# Designing a minibinder against a PTS sugar transporter subunit IIA

The target was PTS sugar transporter subunit IIA from Lacticaseibacillus paracasei.

Target sequence: MIKSILFTHGKLSEGLISAVEVIGGTIPNLTTLSLTLEDNPDDVRLQLDQLINKASSTDQFLILNDIFGGTPSNQSLISAAKHPKSKIRVIAGVNLGMMLELLSSVEQFNDVDELADRCLEAGEKGIIDSSRKVRS

Starting binder sequence: QEEEEEEEKGFSREQAMRLLQDIAMMLENGPLDEQAFRDIKEILEALAENINPDDEEFQEELQEVKEMFDEAEEESQ

All structures and binding outcomes described here were predicted by computation, not measured.

## Step 1: E8F+K9Y+Q15Y

Binder Glu8 and Lys9 grazed the target's loop around Pro84, while Gln15, on binder helix 2, brushed target Ile88, Arg89 and Asp113. This variant was predicted to bind worse, and the starting design remained the incumbent. Tyr9 packed on Pro84, but Phe8 found no steady partner and Tyr15 only skimmed Ala80, so three aromatic rings apparently bought little new interface.

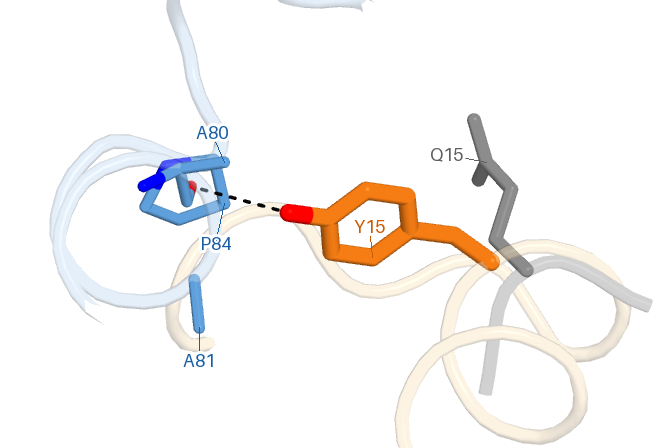
Q15Y near target Ala80, Ala81 and Pro84, with the old binder laid onto the new pose; the old side chain is gray, the new one orange and target residues blue. Throughout, dashed lines are the polar contacts of just the one model drawn; the text goes by what most predictions agree on, which may be fewer bonds.

## Step 2: G10R+F11L+E34P

In the binder's first loop, Gly10 and Phe11 made backbone hydrogen bonds with target Pro84, and Phe11 packed on Ala80 and Pro84. Glu34, on helix 3, had no steady contact. The change greatly helped predicted binding and became the incumbent.

Both hydrogen bonds disappeared, Arg10 only grazed Pro84, and Leu11 settled on Ala81 and Pro84. Binder Arg18 gained packing on target Arg89 and a salt bridge to Asp113, although Glu14 also approached that like-charged aspartate. The binder may have seated better, but no single substitution could be credited.

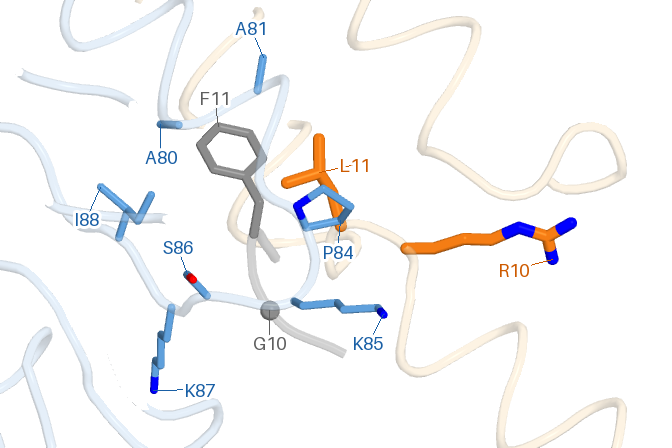
F11L and G10R beside target Ala80, Ala81 and the stretch from Pro84 to Ile88.

## Step 3: R10E+L11Y+I43T

Binder Arg10 brushed target Pro84, Leu11 lay on Ala81 and Pro84, and Ile43 of helix 3 covered Leu77 and Ile78. When these substitutions were modeled, the complex was severely destabilized, and they were dropped. No reliable binding arrangement emerged. Making two hydrophobic contacts more polar was a plausible cause, though the charge reversal could have contributed.

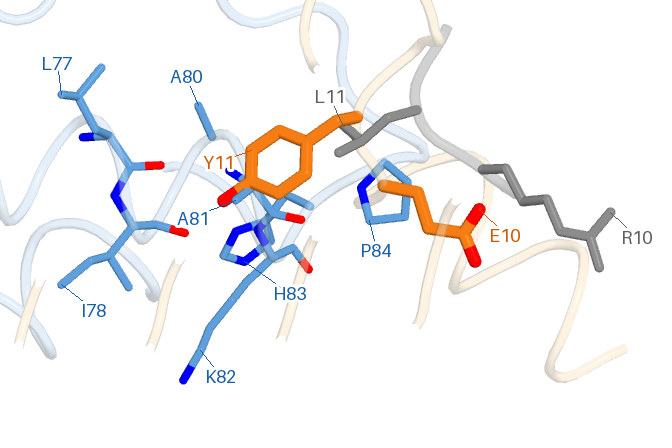
L11Y and R10E laid onto the earlier design's pose, near target Leu77, Ile78, Ala81 and Pro84.

## Step 4: A36Q

Ala36, on binder helix 3, made only glancing contact with target Asn74. The variant was predicted to bind better and became the incumbent. Gln36 hydrogen-bonded to the backbone of target Gly69. Its longer, amide-tipped side chain probably explained the gain by reaching a polar group that alanine could not.

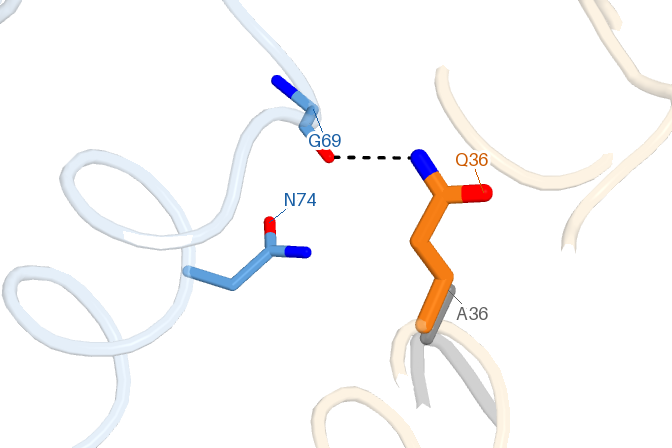
A36Q with target Gly69 and Asn74.

## Step 5: A24Q+M26Q

On binder helix 2, Ala24 had no steady partner, while Met26 packed on target Phe68 and Gly69. The change helped predicted binding and was carried forward.

Gln26 kept that packing and added a hydrogen bond to target Asn74, while Gln24 stayed off the interface. Binder Asp39 lost a hydrogen bond to Asn74, and Arg18 its packing on Arg89. Glutamine seemed well suited to this boundary between aromatic and polar surface, although M26Q was not tested alone.

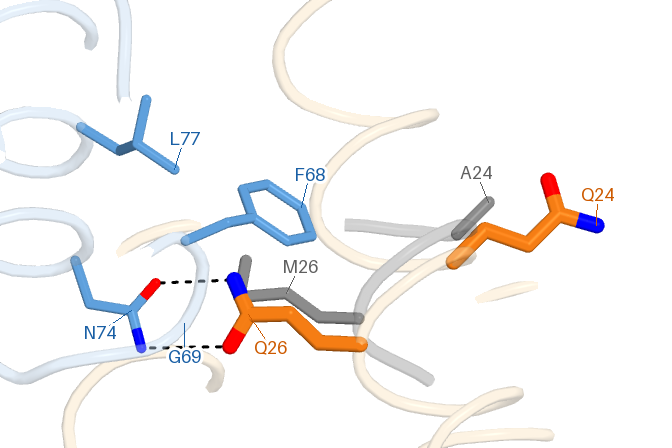
M26Q and A24Q, with target Phe68, Gly69, Asn74 and Leu77.

## Step 6: K9R+R10W+L11K+A46F

Binder Lys9 rested on target Lys85, Arg10 grazed Pro84, and Leu11 packed on Ala81 and Pro84. Ala46, on helix 3, sat against Ala81 and Lys82. In the model the complex was strongly destabilized, so the incumbent stood.

All three loop positions lost steady contact. Phe46 kept alanine's partners and binder Gln35 reached Thr71, but Leu19 came off target Ala81 and Ile43 off Leu77. The bulky ring may have propped the helices apart, while a charged lysine was probably a poor replacement for Leu11.

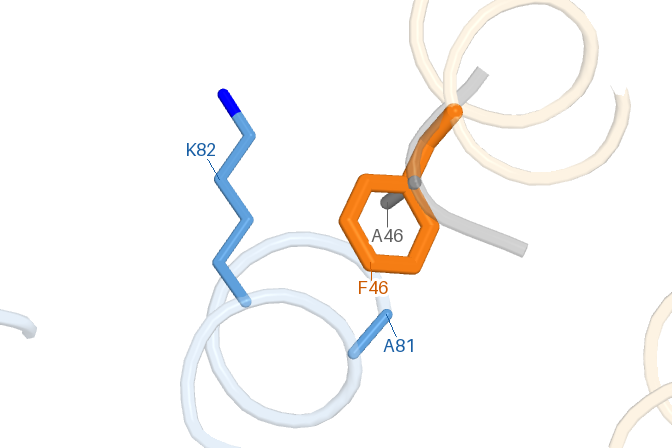
A46F against target Ala81 and Lys82.

## Step 7: R10Y+D39Y+I43Y+N50L

Binder Arg10 skimmed target Pro84. Along helix 3, Asp39 packed on Asn74 and Ile78 and hydrogen-bonded to Gln75, Ile43 covered Leu77 and Ile78, and Asn50 packed on Pro84 while hydrogen-bonding to the Ala81 backbone. Predicted binding was far worse, and the variant was discarded. It could not be placed with confidence, perhaps because two tyrosines crowded the helix interface while Leu50 could not replace the asparagine's hydrogen bond.

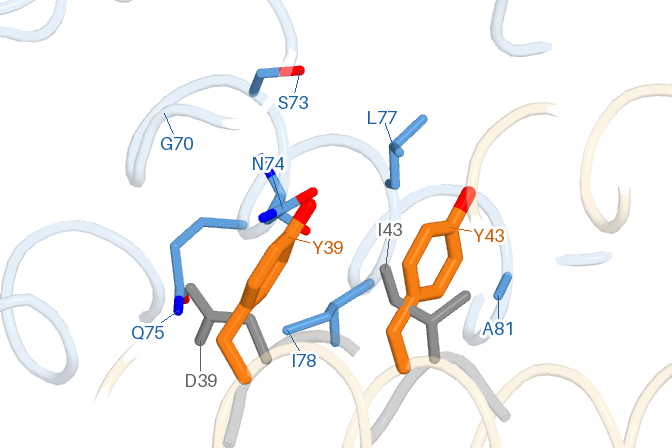
D39Y and I43Y laid onto the earlier design's pose, near target Asn74, Gln75, Leu77 and Ile78.

## Step 8: L20Q+F69H

Neither Leu20, on binder helix 2, nor Phe69, on binder helix 4, touched the target steadily. The change was about neutral for predicted binding and was not kept. Both polar replacements also stayed off the interface, which presumably explained the indifference.

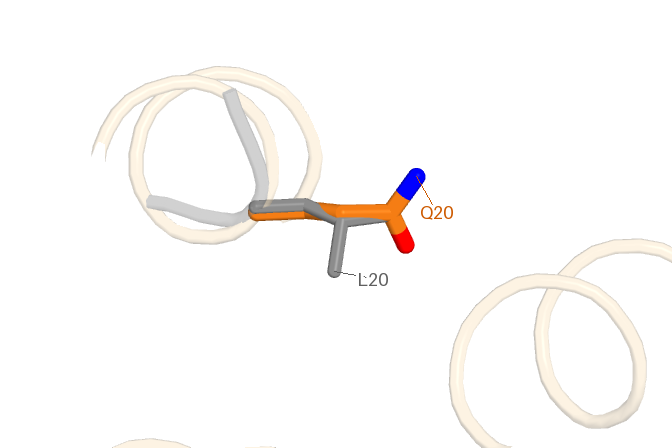
L20Q, with no target residue close enough to draw.

## Step 9: M25L

Met25, on binder helix 2, packed on target Phe68. When leucine was modeled there, the complex was essentially unaffected, and methionine stayed. Leu25 made the same contact, suggesting that either hydrophobic side chain could cover the ring.

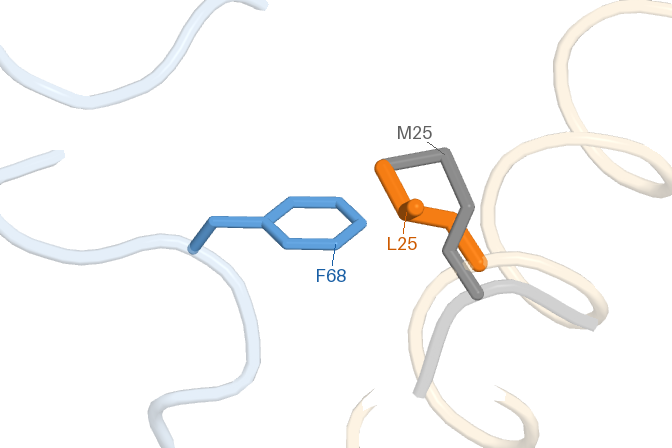
M25L against target Phe68.

## Step 10: Q26R

Binder Gln26 lay on target Phe68 and Gly69 and hydrogen-bonded to Asn74. The arginine variant was predicted to bind far worse and was rejected. This one substitution left no dependable model of the complex. Since methionine and glutamine had both fitted, arginine's greater length or its charge was the likely problem.

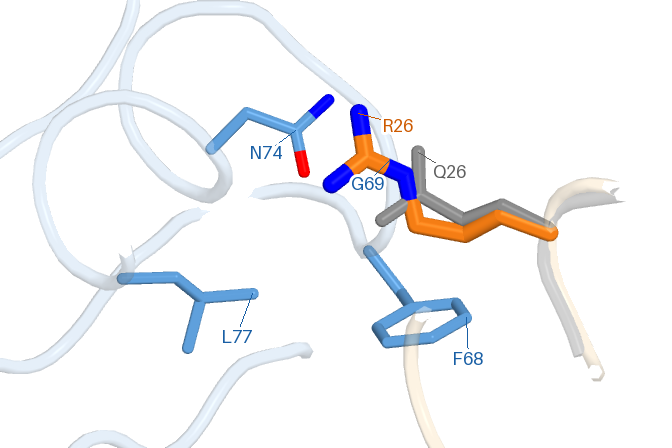
Q26R laid onto the earlier design's pose, with target Phe68, Gly69, Asn74 and Leu77.

## Step 11: D22S+E42S+A46V

Binder Asp22, on helix 2, packed on target Phe68. On helix 3, Glu42 formed salt bridges with Arg45 and Lys82 and packed on Ile78 and Lys82, while Ala46 met Ala81 and Lys82. The change badly hurt predicted binding, and the incumbent stood.

Ser22 and Val46 kept their partners, but Ser42 retained only Ile78. Binder Asp39 also lost Ile78, and Asn50 lost both Ala81 and Pro84. Losses on either side of position 46 suggested that the branched valine had shifted helix 3, though the serines could not be excluded.

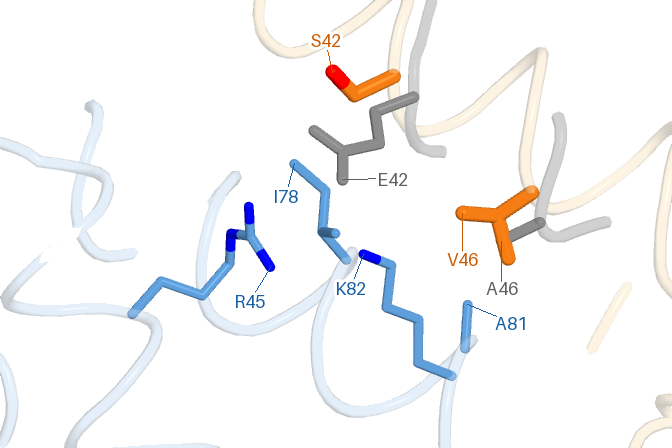
E42S and A46V with target Arg45, Ile78, Ala81 and Lys82.

## Step 12: E42I

Binder Glu42 bridged to target Arg45 and Lys82 and packed on Ile78 and Lys82. With isoleucine in its place, the modeled complex was about as stable, and the substitution was not adopted.

Ile42 touched only Ile78. Meanwhile, binder Arg38 gained a salt bridge to target Asp42, and Arg18 packed on Arg89 again. Glutamate's salt bridges thus appeared replaceable, making their loss alone an unlikely explanation for step 11.

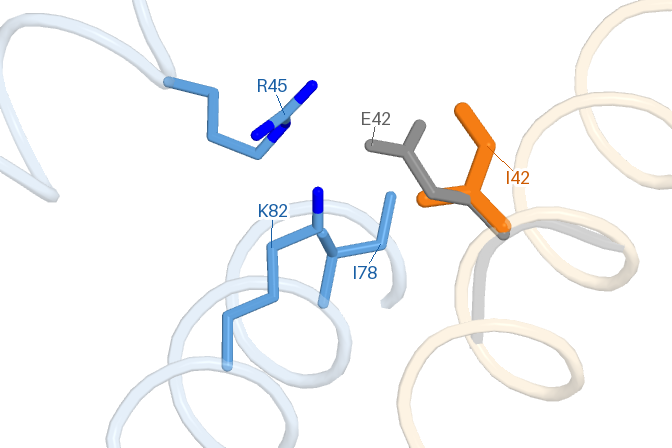
E42I with target Arg45, Ile78 and Lys82.

## Step 13: R10S+E14K+E42Q

Binder Arg10 brushed target Pro84, Glu14 on helix 2 had no steady partner, and Glu42 held its contacts with Arg45, Ile78 and Lys82. The variant was predicted to bind about the same, so the incumbent stayed.

Ser10 still grazed Pro84, and Gln42 kept only Ile78. Lys14 formed a salt bridge with target Asp113, and Arg18 packed on Arg89. Gains and losses may have canceled, or these charge pairs may simply have counted for little.

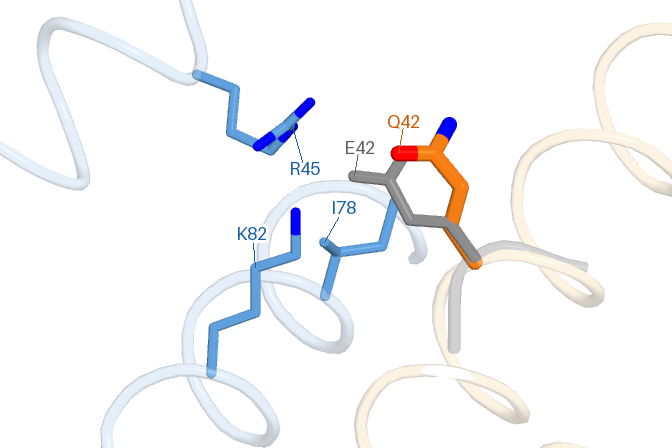
E42Q with target Arg45, Ile78 and Lys82.

## Step 14: E8N+K9I+A46G

Binder Glu8 skimmed target Pro84 and Lys85, Lys9 packed on Lys85, and Ala46 sat on Ala81 and Lys82. The change sharply hurt predicted binding and was dropped. No convincing placement was found. Glycine would have removed a packing methyl group and loosened helix 3, but the substitutions at 8 and 9 might also have been responsible.

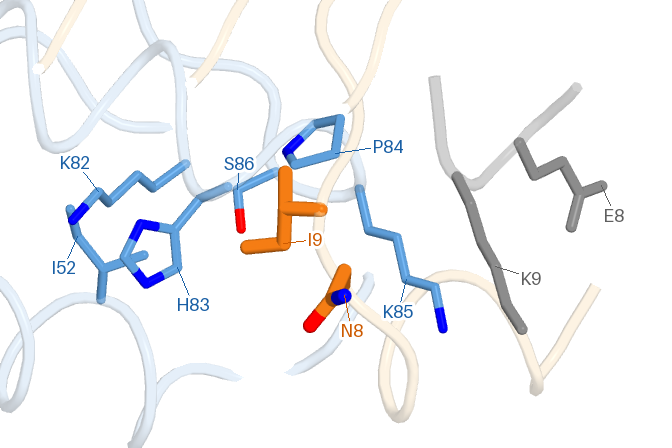
K9I and E8N laid onto the earlier design's pose, near target Pro84, Lys85 and Ser86.

## Step 15: L19R+I43E+A46R

Binder Leu19, on helix 2, packed on target Leu77 and Ala81, while Ile43 covered Leu77 and Ile78, and Ala46 met Ala81 and Lys82. When modeled, the complex was severely destabilized, leaving the incumbent in place. The binder had no well-defined position, probably because three charges now faced a largely hydrophobic patch.

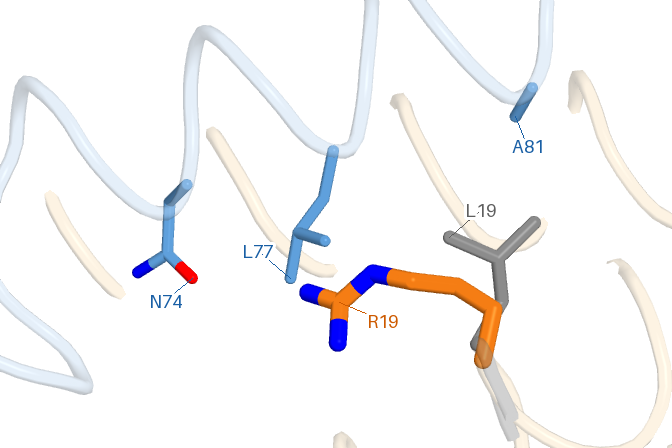
L19R laid onto the earlier design's pose, with target Asn74, Leu77 and Ala81.

## Step 16: Q36T

Binder Gln36 hydrogen-bonded to the backbone of target Gly69. The threonine variant was predicted to bind worse, so glutamine stayed. Thr36 only brushed Gly69 and Asn74. Although polar, it seemed, like alanine, too short to make the bond.

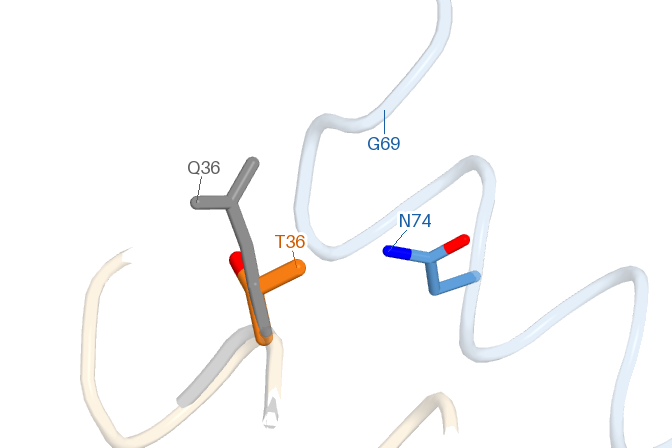
Q36T with target Gly69 and Asn74.

## Step 17: L19I+D22A+M68Q+E73Y

Binder Leu19 packed on target Leu77 and Ala81, and Asp22 on target Phe68. Met68 and Glu73, on binder helix 4, had no steady contacts. The change helped predicted binding and became the incumbent.

Ile19 packed on Ala80 and Ala81, Ala22 stayed on Phe68, and the helix 4 positions remained off the interface. Binder Arg18 gained packing on Arg89, and Ile43 on Asn74. Removing a carboxylate from beside an aromatic ring and reshaping position 19 were both plausible benefits, but their effects were not separated.

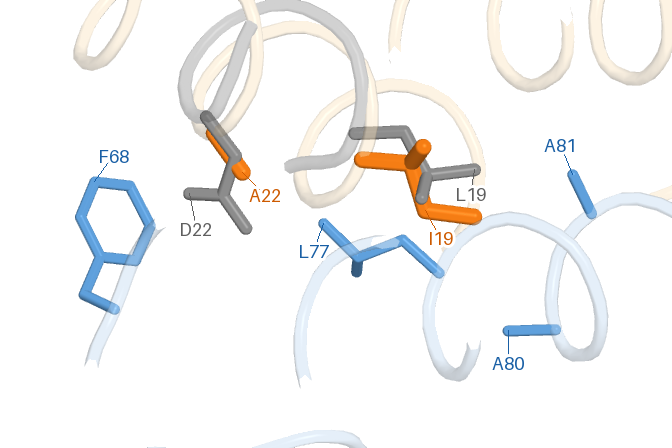
L19I and D22A with target Phe68, Leu77, Ala80 and Ala81.

## Step 18: A22G+E42D+L47G+N50V

Binder Ala22 packed on target Phe68, and Glu42 bridged to Arg45 and Lys82 while resting on Ile78. Leu47, on helix 3, grazed Ala81, and Asn50 bonded to that residue's backbone and packed on Pro84. The modeled complex was greatly destabilized, and the variant was rejected. Its arrangement was too uncertain to interpret, but two glycines could have weakened the binding helices, and valine could not supply the Asn50 hydrogen bond.

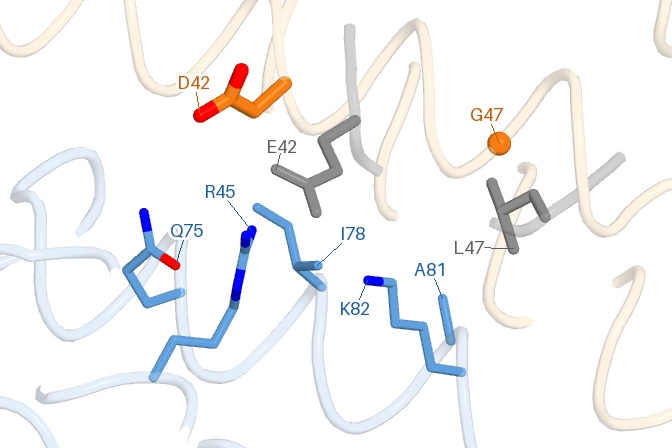
E42D and L47G near target Arg45, Gln75, Ile78, Ala81 and Lys82.

## The final design

The best design came from step 17 and carried G10R+F11L+L19I+D22A+A24Q+M26Q+E34P+A36Q+M68Q+E73Y. It was predicted to bind far better than the starting design, with a confidently modeled interface.

Final binder sequence: QEEEEEEEKRLSREQAMRILQAIQMQLENGPLDPQQFRDIKEILEALAENINPDDEEFQEELQEVKEQFDEAYEESQ

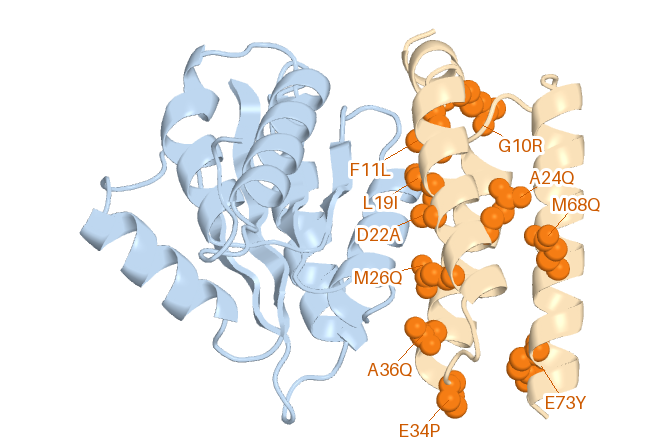
The whole final complex, with the target pale blue, the binder pale orange and side chains that differ from the start as orange spheres.

## What this target wants from a binder

The predictions favored compact hydrophobic side chains over target Leu77, Ile78, Ala80, Ala81 and Pro84: leucine at binder position 11, isoleucine at 19 and 43, and alanine at 46. Every variant that replaced Ala46 or Ile43 fared far worse, though always with other substitutions present. Against target Phe68, the favored residues were alanine at 22 and methionine or leucine at 25.

Around that patch, the models favored polar side chains with the reach to make hydrogen bonds: binder Gln36 to the Gly69 backbone, Gln26 to Asn74, Asp39 to Gln75, and Asn50 to the Ala81 backbone. Gln36 had the most direct support. Among the charge pairs, binder Arg18 met target Asp113, but its value was untested, and the Glu42 salt bridges could be traded away with little predicted change.

The predictions argued most clearly against arginine at 26 and a short side chain at 36. Less directly, they disfavored charges or bulky aromatics on the central hydrophobic patch and glycines in the binding helices.